Target, a cupin type-2 domain-containing protein from Actinomycetes: MSGPDPIGVTVVRPGEGVVVTLPGFGAVFKLSGKTNGGEVSIVEHPFAVGLLTAAHRHTREDEHSIVLAGEIGFRSDDSEVVLGPGGYITKPRGQMHAMWNAGSEPGRIIEVITPGGFENYFRELGELLVEHDRDPAGTPLHELPEFGELADKYGLTYGSPEWMDDIARRYGLNPPSH

Starting design, a 64-residue minibinder: MTERIRYKLDEYVFEVDSDGNIYFYDDDNYDGEPNYDLYFELASYYPEELFRLVKEARKELKKR

Computed backbone of the complex, before any changes:
């Protein structure tokens, strides 16, 4: 008679993944939430020297970062740490956080996102960027109406720019690519 | 077969399709499959240039 269906496997090789290219940043989707009923998504991020992410808060997802290469800084509310390869940090939903390249060489992280589905923000952002000419006055991206609406759709809240001022000065970081 | 636009950035040759998929090549490895290792090198050293070229390709391919 019928038994339970076999458990399938998903294989994503090192050279495989869906790439989304963003200003000064990017993501590679390794495990889509679609493959596991929305339980988890896994992306990877490159960290160019001087990279600083905008301070932001996820209202729906926890993020767990694993450093694959380089020295990566993490701040989540009042906690601040720099991790080398093999380091792990959990960044709970509801906390304000940012990440930066704390070293002099490029870095790379795995980002495990629970529950899954947030990778769709990066995809929709990439699509919106194709149709939009950025404001040359340097307005932060999320402050532009359609980009702010996209952030709201995915439950993102952005922090004030000065929240990272001391860290940006200490590490010589670039302003976030708005 | 999805259309692609070919670019050269530094010594790297890559192609972009209308969905933003990136197909990287070097001298001995240009069989048309994506190469994520080369993506990380470009994104690590030329992130703004990579973004500009990928955006340009996607805009052009959507017109076709």
């Amino acid at each position: 008679m019928s038994g339970p269906d076999p458990i399938g496997v998903t294989v994503v090789r090192p050279g495989e993944g869906v790439v989304v290219t963003l200003p000064g940043f990017g993501a590679v989707f390794k495990l889509s939430g679609k493959t596991n009923g929305g339980e988890v998504s896994i992306v990877e991020h490159p960290f160019a020297v001087g990279l600083l992410t905008a301070a932001h808060r996820h209202t729906r997802e926890d993020e767990h970062s694993i450093v694959l290469a380089g020295e990566i800084g993490f701040r989540s509310d009042d906690s601040e740490v720099v991790l080398g390869p093999g380091g792990y940090i959990t960044k709970p939903r509801g906390q304000m956080h940012a990440m930066w390249n704390a070293g002099s060489e490029p870095g790379r992280i795995i980002e495990v996102i629970t529950p899954g589905g947030f990778e769709n923000y990066f995809r929709e952002l990439g699509e919106l960027l194709v149709e939009h000419d950025r404001d040359p006055a340097g307005t932060p991206l999320h402050e532009l109406p359609e980009f702010g609406e996209l952030a709201d759709k995915y439950g993102l809240t952005y922090g004030s720019p000065e929240w990272m001022d001391d860290i940006a000065r200490r590490y010589g970081l670039n302003p976030p690519s708005h | 077969m999805t259309e692609r636009i070919r670019y050269k950035l530094d010594e790297y040759v890559f192609e972009v399709d209308s969905d933003g998929n990136i197909y990287f090549y070097d001298d001995d490895n240009y069989d048309g499959e994506p190469n994520y290792d080369l993506y990380f090198e470009l994104a690590s050293y030329y992130p703004e240039e990579l973004f500009r070229l990928v955006k340009e390709a996607r805009k052009e391919l959507k017109k076709r």

The site spans several target strands, their neighboring loops and a helix. The binder's first helix lies on the strands, against target Val19, Val28, Glu44 to Pro46 and Arg108. Its second helix crosses target Thr21 to Gly24 and reaches Leu129 and Val130 on the target helix.

All structures and outcomes here come from prediction, so real binding may differ. Each trial mutates the template, the best binder so far, which changes only when a variant beats it.

## Trial 1: Y39R/K55P

Versus the template, Y39R/K55P is predicted to be a far weaker binder. In the first helix, Tyr39 rests on target Val19, Val28 and Pro46. In the second, Lys55 hydrogen-bonds to the target backbone at Leu129 and His132. The variant has no reliable bound structure. A charge on a nonpolar patch and a proline inside a helix are both plausible causes.

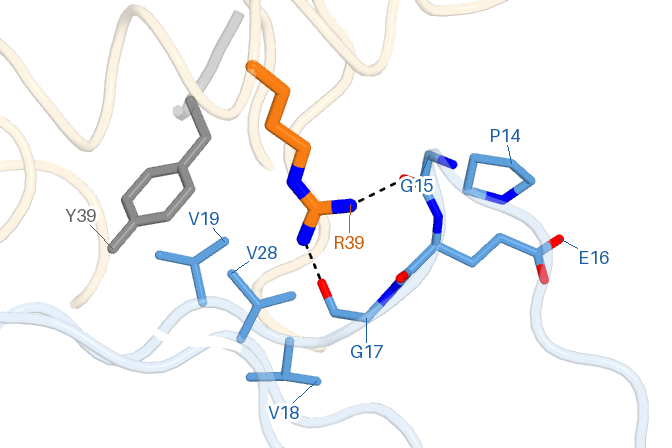
Y39R near target Val19 and Val28, with the old side chain gray, the new one orange and target residues blue. Dashes in these pictures mark polar contacts in a single prediction; the text counts only contacts that most of the models share.

## Trial 2: F51L

F51L probably leaves the binder holding the target much less tightly. Phe51, in the second helix, lies against target Thr21, Leu22, Pro23 and Leu129, and with leucine the model cannot place the binder confidently. Both side chains are hydrophobic, so this surface seems to need the breadth of a flat ring.

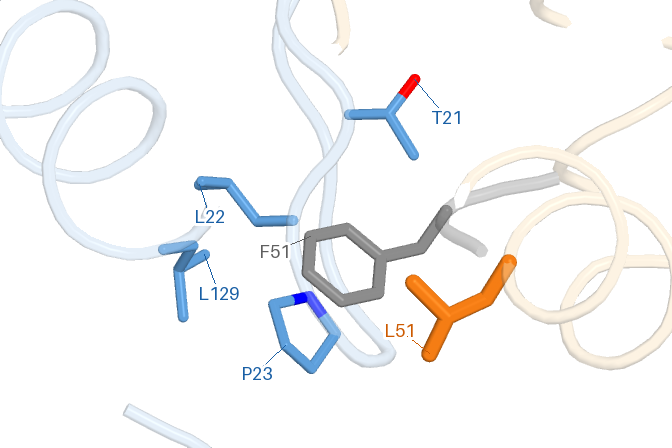
F51L beside target Thr21, Leu22, Pro23 and Leu129.

## Trial 3: Y36T/F51Y

For Y36T/F51Y, the predicted outcome is tighter binding. In the first helix, Thr36 gives up the tyrosine's hydrogen bond to target Glu44, but bonds to the Gly15 backbone and adds contact with Gly17 and Val19. A small polar residue may let the helix nestle against this loop. Tyr51 keeps a ring on target Thr21 to Pro23, though it loses Leu129. The credit cannot be divided, and both mutations enter the template.

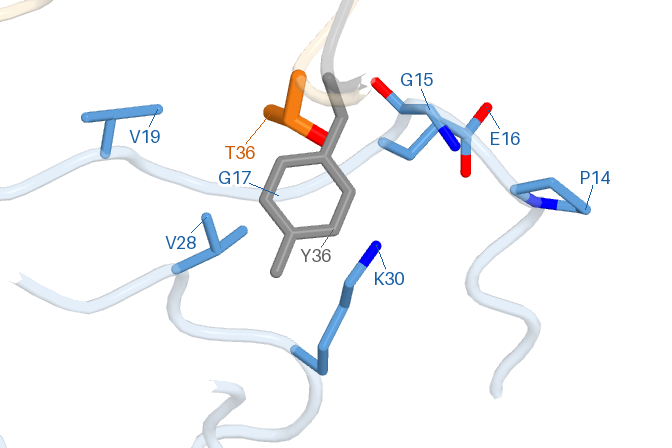
Y36T among target Gly15, Gly17, Val19 and Val28.

## Trial 4: D37S/Y51M

Computed affinity after D37S/Y51M stands far below the template's. Asp37, in the first helix, only grazes target Gly15 and Arg108, while Tyr51 covers target Thr21 to Pro23. No dependable complex emerges. Trading the ring for flexible methionine is the likelier cause, given trial 2, though the lost charge may contribute.

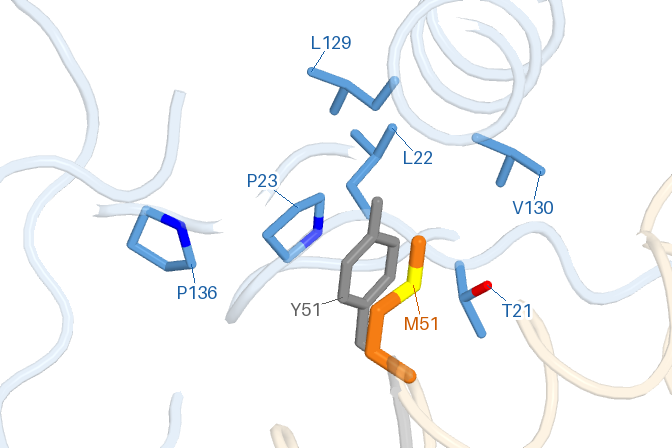
Y51M near target Thr21, Leu22 and Pro23.

## Trial 5: F40L

Judged against the template, F40L is expected to improve binding. Leu40, in the first helix, touches the same target residues as phenylalanine: Val28, Glu44, His45, Pro46 and Arg108. The difference shows in its neighbors, as binder Thr36, Asp37 and Tyr39 gain hydrogen bonds to target Lys30, Gly15 and Thr21, respectively. A few nonpolar contacts are lost, but the smaller side chain seemingly seats the helix better. Leu40 is carried forward.

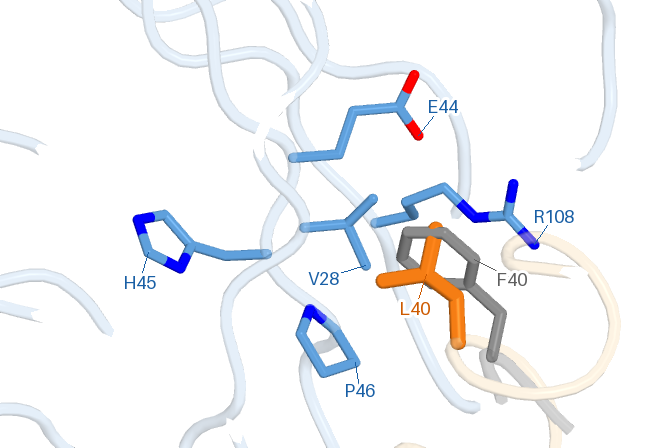
F40L against target Val28, Glu44, His45, Pro46 and Arg108.

## Trial 6: P34T/Y51I

The P34T/Y51I variant is probably a much weaker binder than the template. Loop position 34 merely brushes target Gly15 with either residue. Ile51 still meets target Thr21 to Pro23, but binder Tyr39 and Lys55 lose hydrogen bonds to target Thr21 and His132. Branched isoleucine may be a poor stand-in for a ring, and removing proline could also loosen the loop.

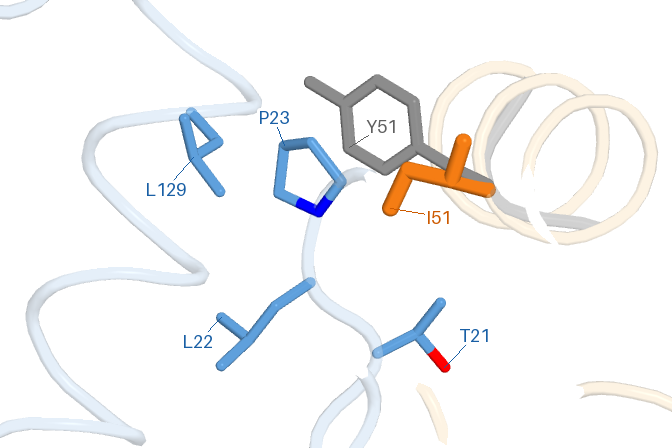
Y51I beside target Thr21, Leu22 and Pro23.

## Trial 7: N35D/L53K

N35D/L53K likely loosens the binder's grip. Loop position 35 hardly reaches target Gly15, and position 53, in the second helix, makes no lasting target contact before or after. The effect looks indirect: binder Asp37 loses its hydrogen bond to target Gly15 and sits near Glu44, whose like charge would repel it. Binder Tyr39 and Lys55 also lose hydrogen bonds.

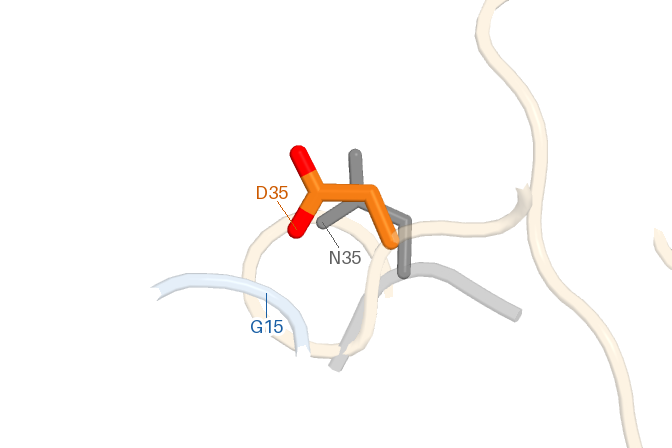
N35D near target Gly15.

## Trial 8: L40Y/R58K

With L40Y/R58K, the model expects looser binding. Tyr40 gains a hydrogen bond to target Glu44 but loses His45, and binder Asp37 loses its links to target Gly15 and Arg108. In the second helix, Lys58 keeps arginine's contact with target Val130 but not its salt bridge to Glu127. Either extra bulk at 40 or shorter reach at 58 could be responsible.

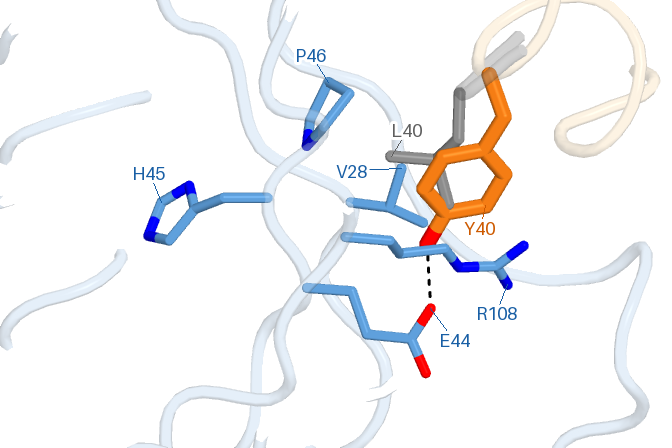
L40Y among target Val28, Glu44, Pro46 and Arg108.

## Trial 9: L40Y/E48R

Predicted affinity after L40Y/E48R falls below the template's. Tyr40 again bonds to target Glu44, and again the binder's hydrogen bonds from Thr36 to target Lys30 and from Asp37 to Gly15 disappear. The repeat suggests that a ring here displaces its neighbors. In the second helix, Arg48 also forfeits glutamate's hydrogen bonds to target Ser177 and the Gly24 backbone.

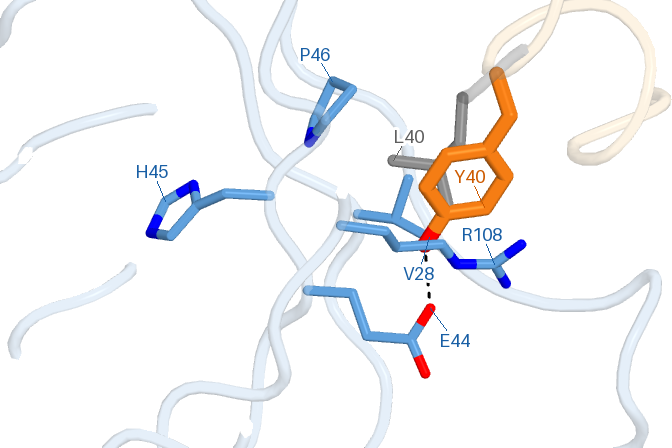
L40Y with target Glu44, His45 and Pro46.

## Trial 10: K59Y

Relative to the template, K59Y is computed to diminish binding. Lys59, in the second helix, forms a salt bridge with target Asp133, whereas uncharged tyrosine leans on Arg134. Binder Arg58 also loses its bridge to target Glu127, and Lys55 its backbone bonds. This acidic region apparently prefers a positive charge to a ring.

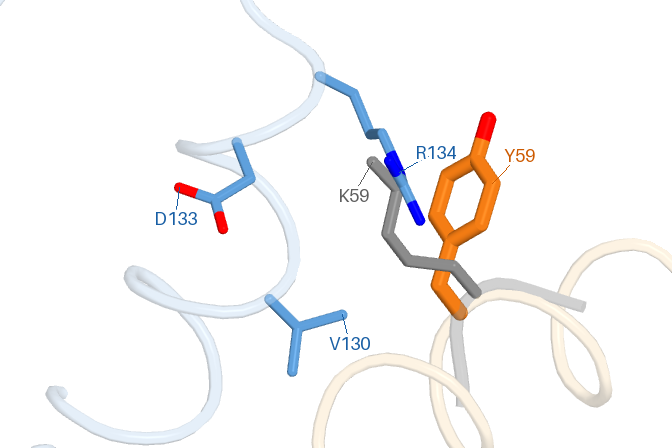
K59Y near target Val130, Asp133 and Arg134.

## Trial 11: A43L/Y51H

Of A43L/Y51H and the template, the variant is probably the weaker binder. In the first helix, Leu43 adds target Gly26 to alanine's contact with Pro46. His51 holds target Leu22 and Pro23 but lets go of Thr21. Its smaller, more polar ring may cover too little, or leucine may crowd the interface.

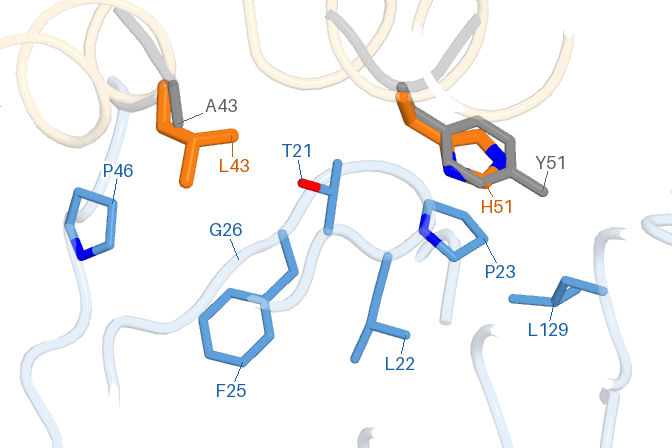
A43L and Y51H with target Thr21, Leu22, Pro23, Gly26 and Pro46.

## Trial 12: T36Y/Y51F

T36Y/Y51F probably leaves the binder far less tightly bound. Tyr36 bonds to the target's Gly17 backbone, at the cost of threonine's hydrogen bonds to Gly15, Glu16 and Lys30. Phe51 regains target Leu129. Undoing trial 3 confirms the predicted value of that pair, and the lost bonds point toward position 36 without isolating it.

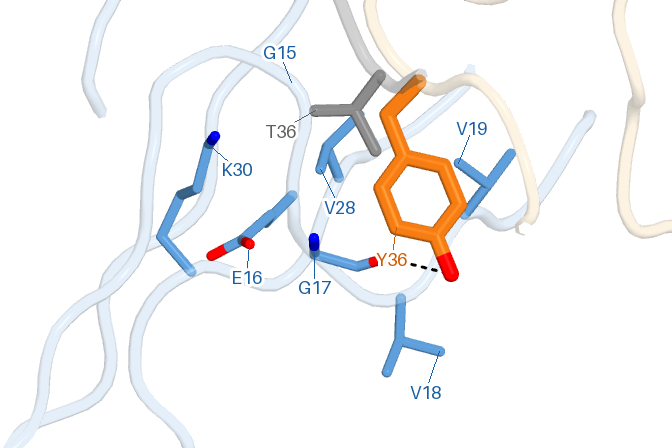
T36Y beside target Gly15, Glu16, Gly17 and Lys30.

## Trial 13: S44V/R58K

For S44V/R58K, the prediction is much looser binding. Ser44, in the first helix, only skims the target, while valine presses on target Pro46 and Pro106. Lys58 again lacks the bridge to target Glu127, and binder Glu48 loses its bond to target Ser177. Valine may be too wide here, and it is also a poor helix former.

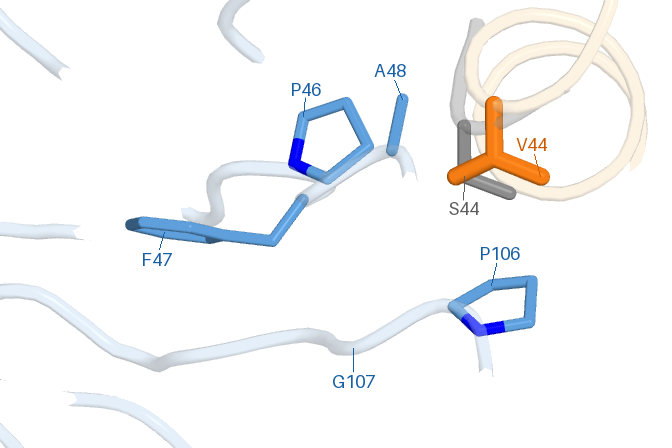
S44V near target Pro46 and Pro106.

## Trial 14: S44A/K62R

Modelled affinity after S44A/K62R rises above the template's. Ala44, like serine, stays just at the edge of contact, though it better suits a helix. In the second helix, Arg62 keeps lysine's contact with target Val130 and adds a salt bridge to Glu127. That bridge is the visible gain, but either mutation could help. Both join the template.

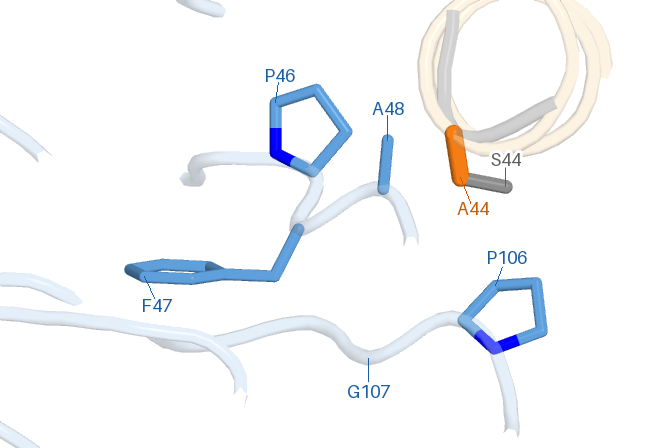
S44A near target Pro46, Phe47, Ala48 and Pro106.

## Trial 15: A44S/Y51F

Compared with the template, A44S/Y51F is expected to reduce binding. Ser44 now touches target Pro106, and Phe51 reaches target Leu129. However, binder Asp37 loses its salt bridge to target Arg108, and Tyr39 its hydrogen bond to Thr21. The contacts do not reveal which mutation is responsible.

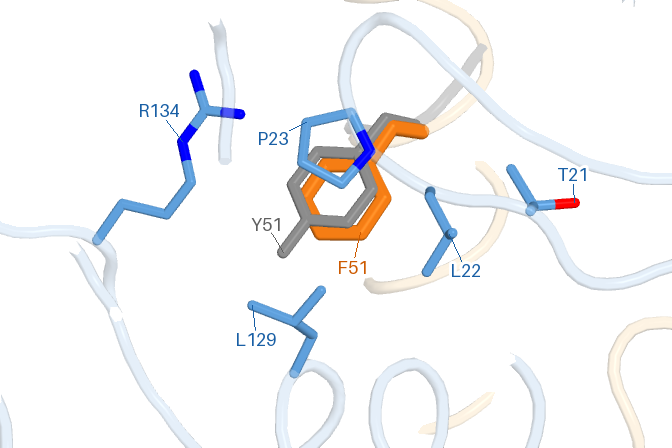
Y51F against target Thr21, Leu22, Pro23 and Leu129.

## Trial 16: Y45Q/L50K

The Y45Q/L50K variant is probably by far the weaker binder. In the template, Tyr45 of the first helix rests on target Pro106, and Leu50 of the second on target Thr21. With both made polar, the model finds no convincing binding arrangement. Lysine may put a charge where nonpolar packing is needed, but the two effects cannot be separated.

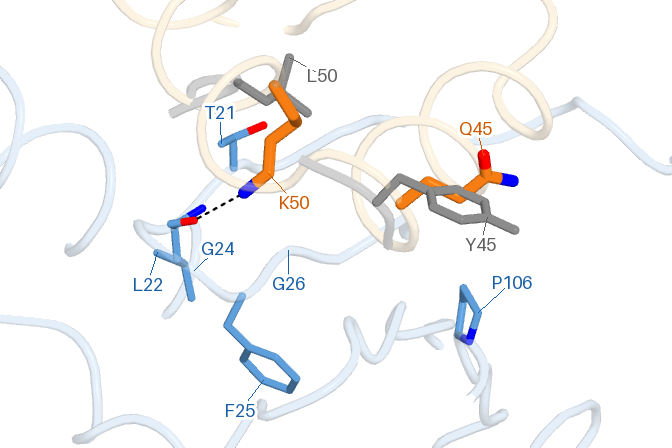
Y45Q and L50K near target Thr21, Gly24 and Pro106.

## Trial 17: N21Q/Y45K

N21Q/Y45K likely tightens the binder's hold. On the binder's third strand, Asn21 has no consistent target contact. Glutamine, one carbon longer, reaches target Val18 and hydrogen-bonds to the Val19 backbone, plausibly explaining the gain. Lys45 gives up target Pro106, so that contact looks dispensable, which casts suspicion on L50K in trial 16. The template takes both mutations.

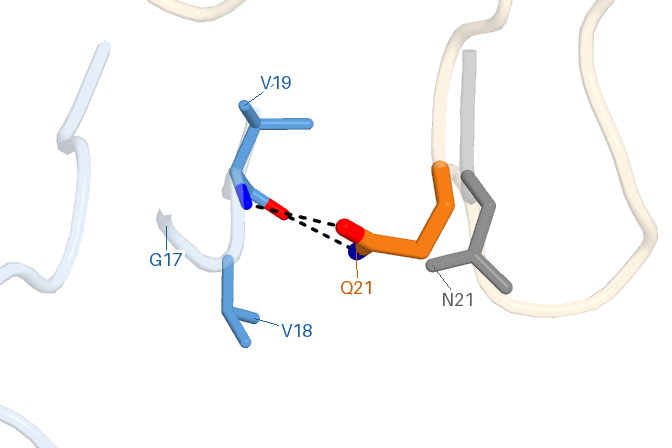
N21Q beside target Val18 and Val19.

## Trial 18: Y51N/R62Q

With Y51N/R62Q, binding is computed to be far looser than the template's. Small, polar Asn51 retains only target Pro23. Neutral Gln62 loses arginine's salt bridges to target Glu127 and Glu131, along with the Val130 contact. Binder Lys55 gains a bridge to target Asp133, but this apparently cannot offset losing both a ring and a charge.

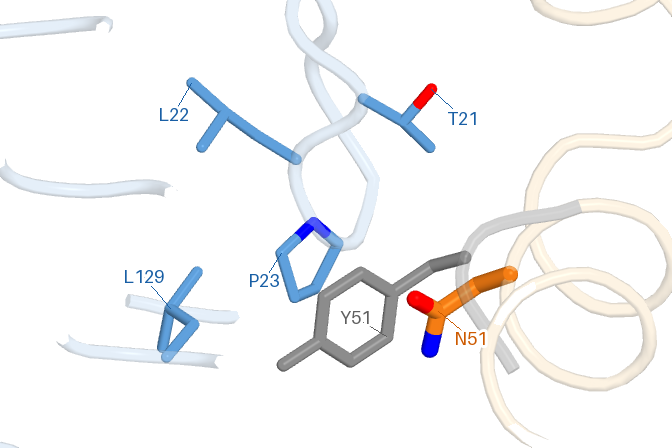
Y51N near target Thr21, Leu22 and Pro23.

## What this target wants

The best design comes from trial 17 and carries N21Q/Y36T/F40L/S44A/Y45K/F51Y/K62R. It has a confidently modelled interface and is predicted to bind far better than the start.

Final design: MTERIRYKLDEYVFEVDSDGQIYFYDDDNYDGEPNTDLYLELAAKYPEELYRLVKEARKELRKR

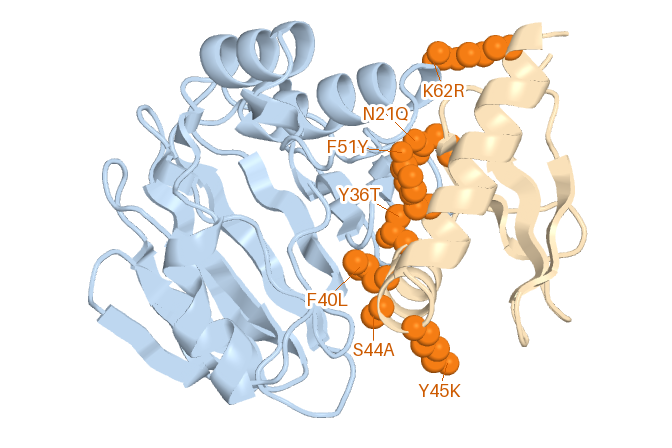
The final complex, with the target pale blue, the binder pale orange and side chains that differ from the start as orange spheres.

Along the binder's first helix, the predictions favor a close fit: threonine at 36 against the target's Gly15 loop, leucine at 40 over target Val28 and Pro46, and small residues at 43 and 44. Binder Asp37 pairs with target Arg108, Tyr39 bonds to target Thr21, and, from the strand, Gln21 reaches the target's Val19 backbone.

Along the second helix, they favor a large aromatic at 51, preferably tyrosine, over target Thr21 to Pro23, with nonpolar Leu50 and acidic Glu48 nearby. Beyond that, binder Lys55 bonds to the target backbone, while Arg58, Lys59 and Arg62 meet target Glu127, Glu131 and Asp133.

Only F51L, F40L and K59Y were tried alone, so the other preferences are less certain. The predictions argue against bulk at 36, 40, 43 and 44, smaller or nonaromatic residues at 51, charge at 39 or 50, proline within the second helix, and removing the positive charges that face the target's acidic patch.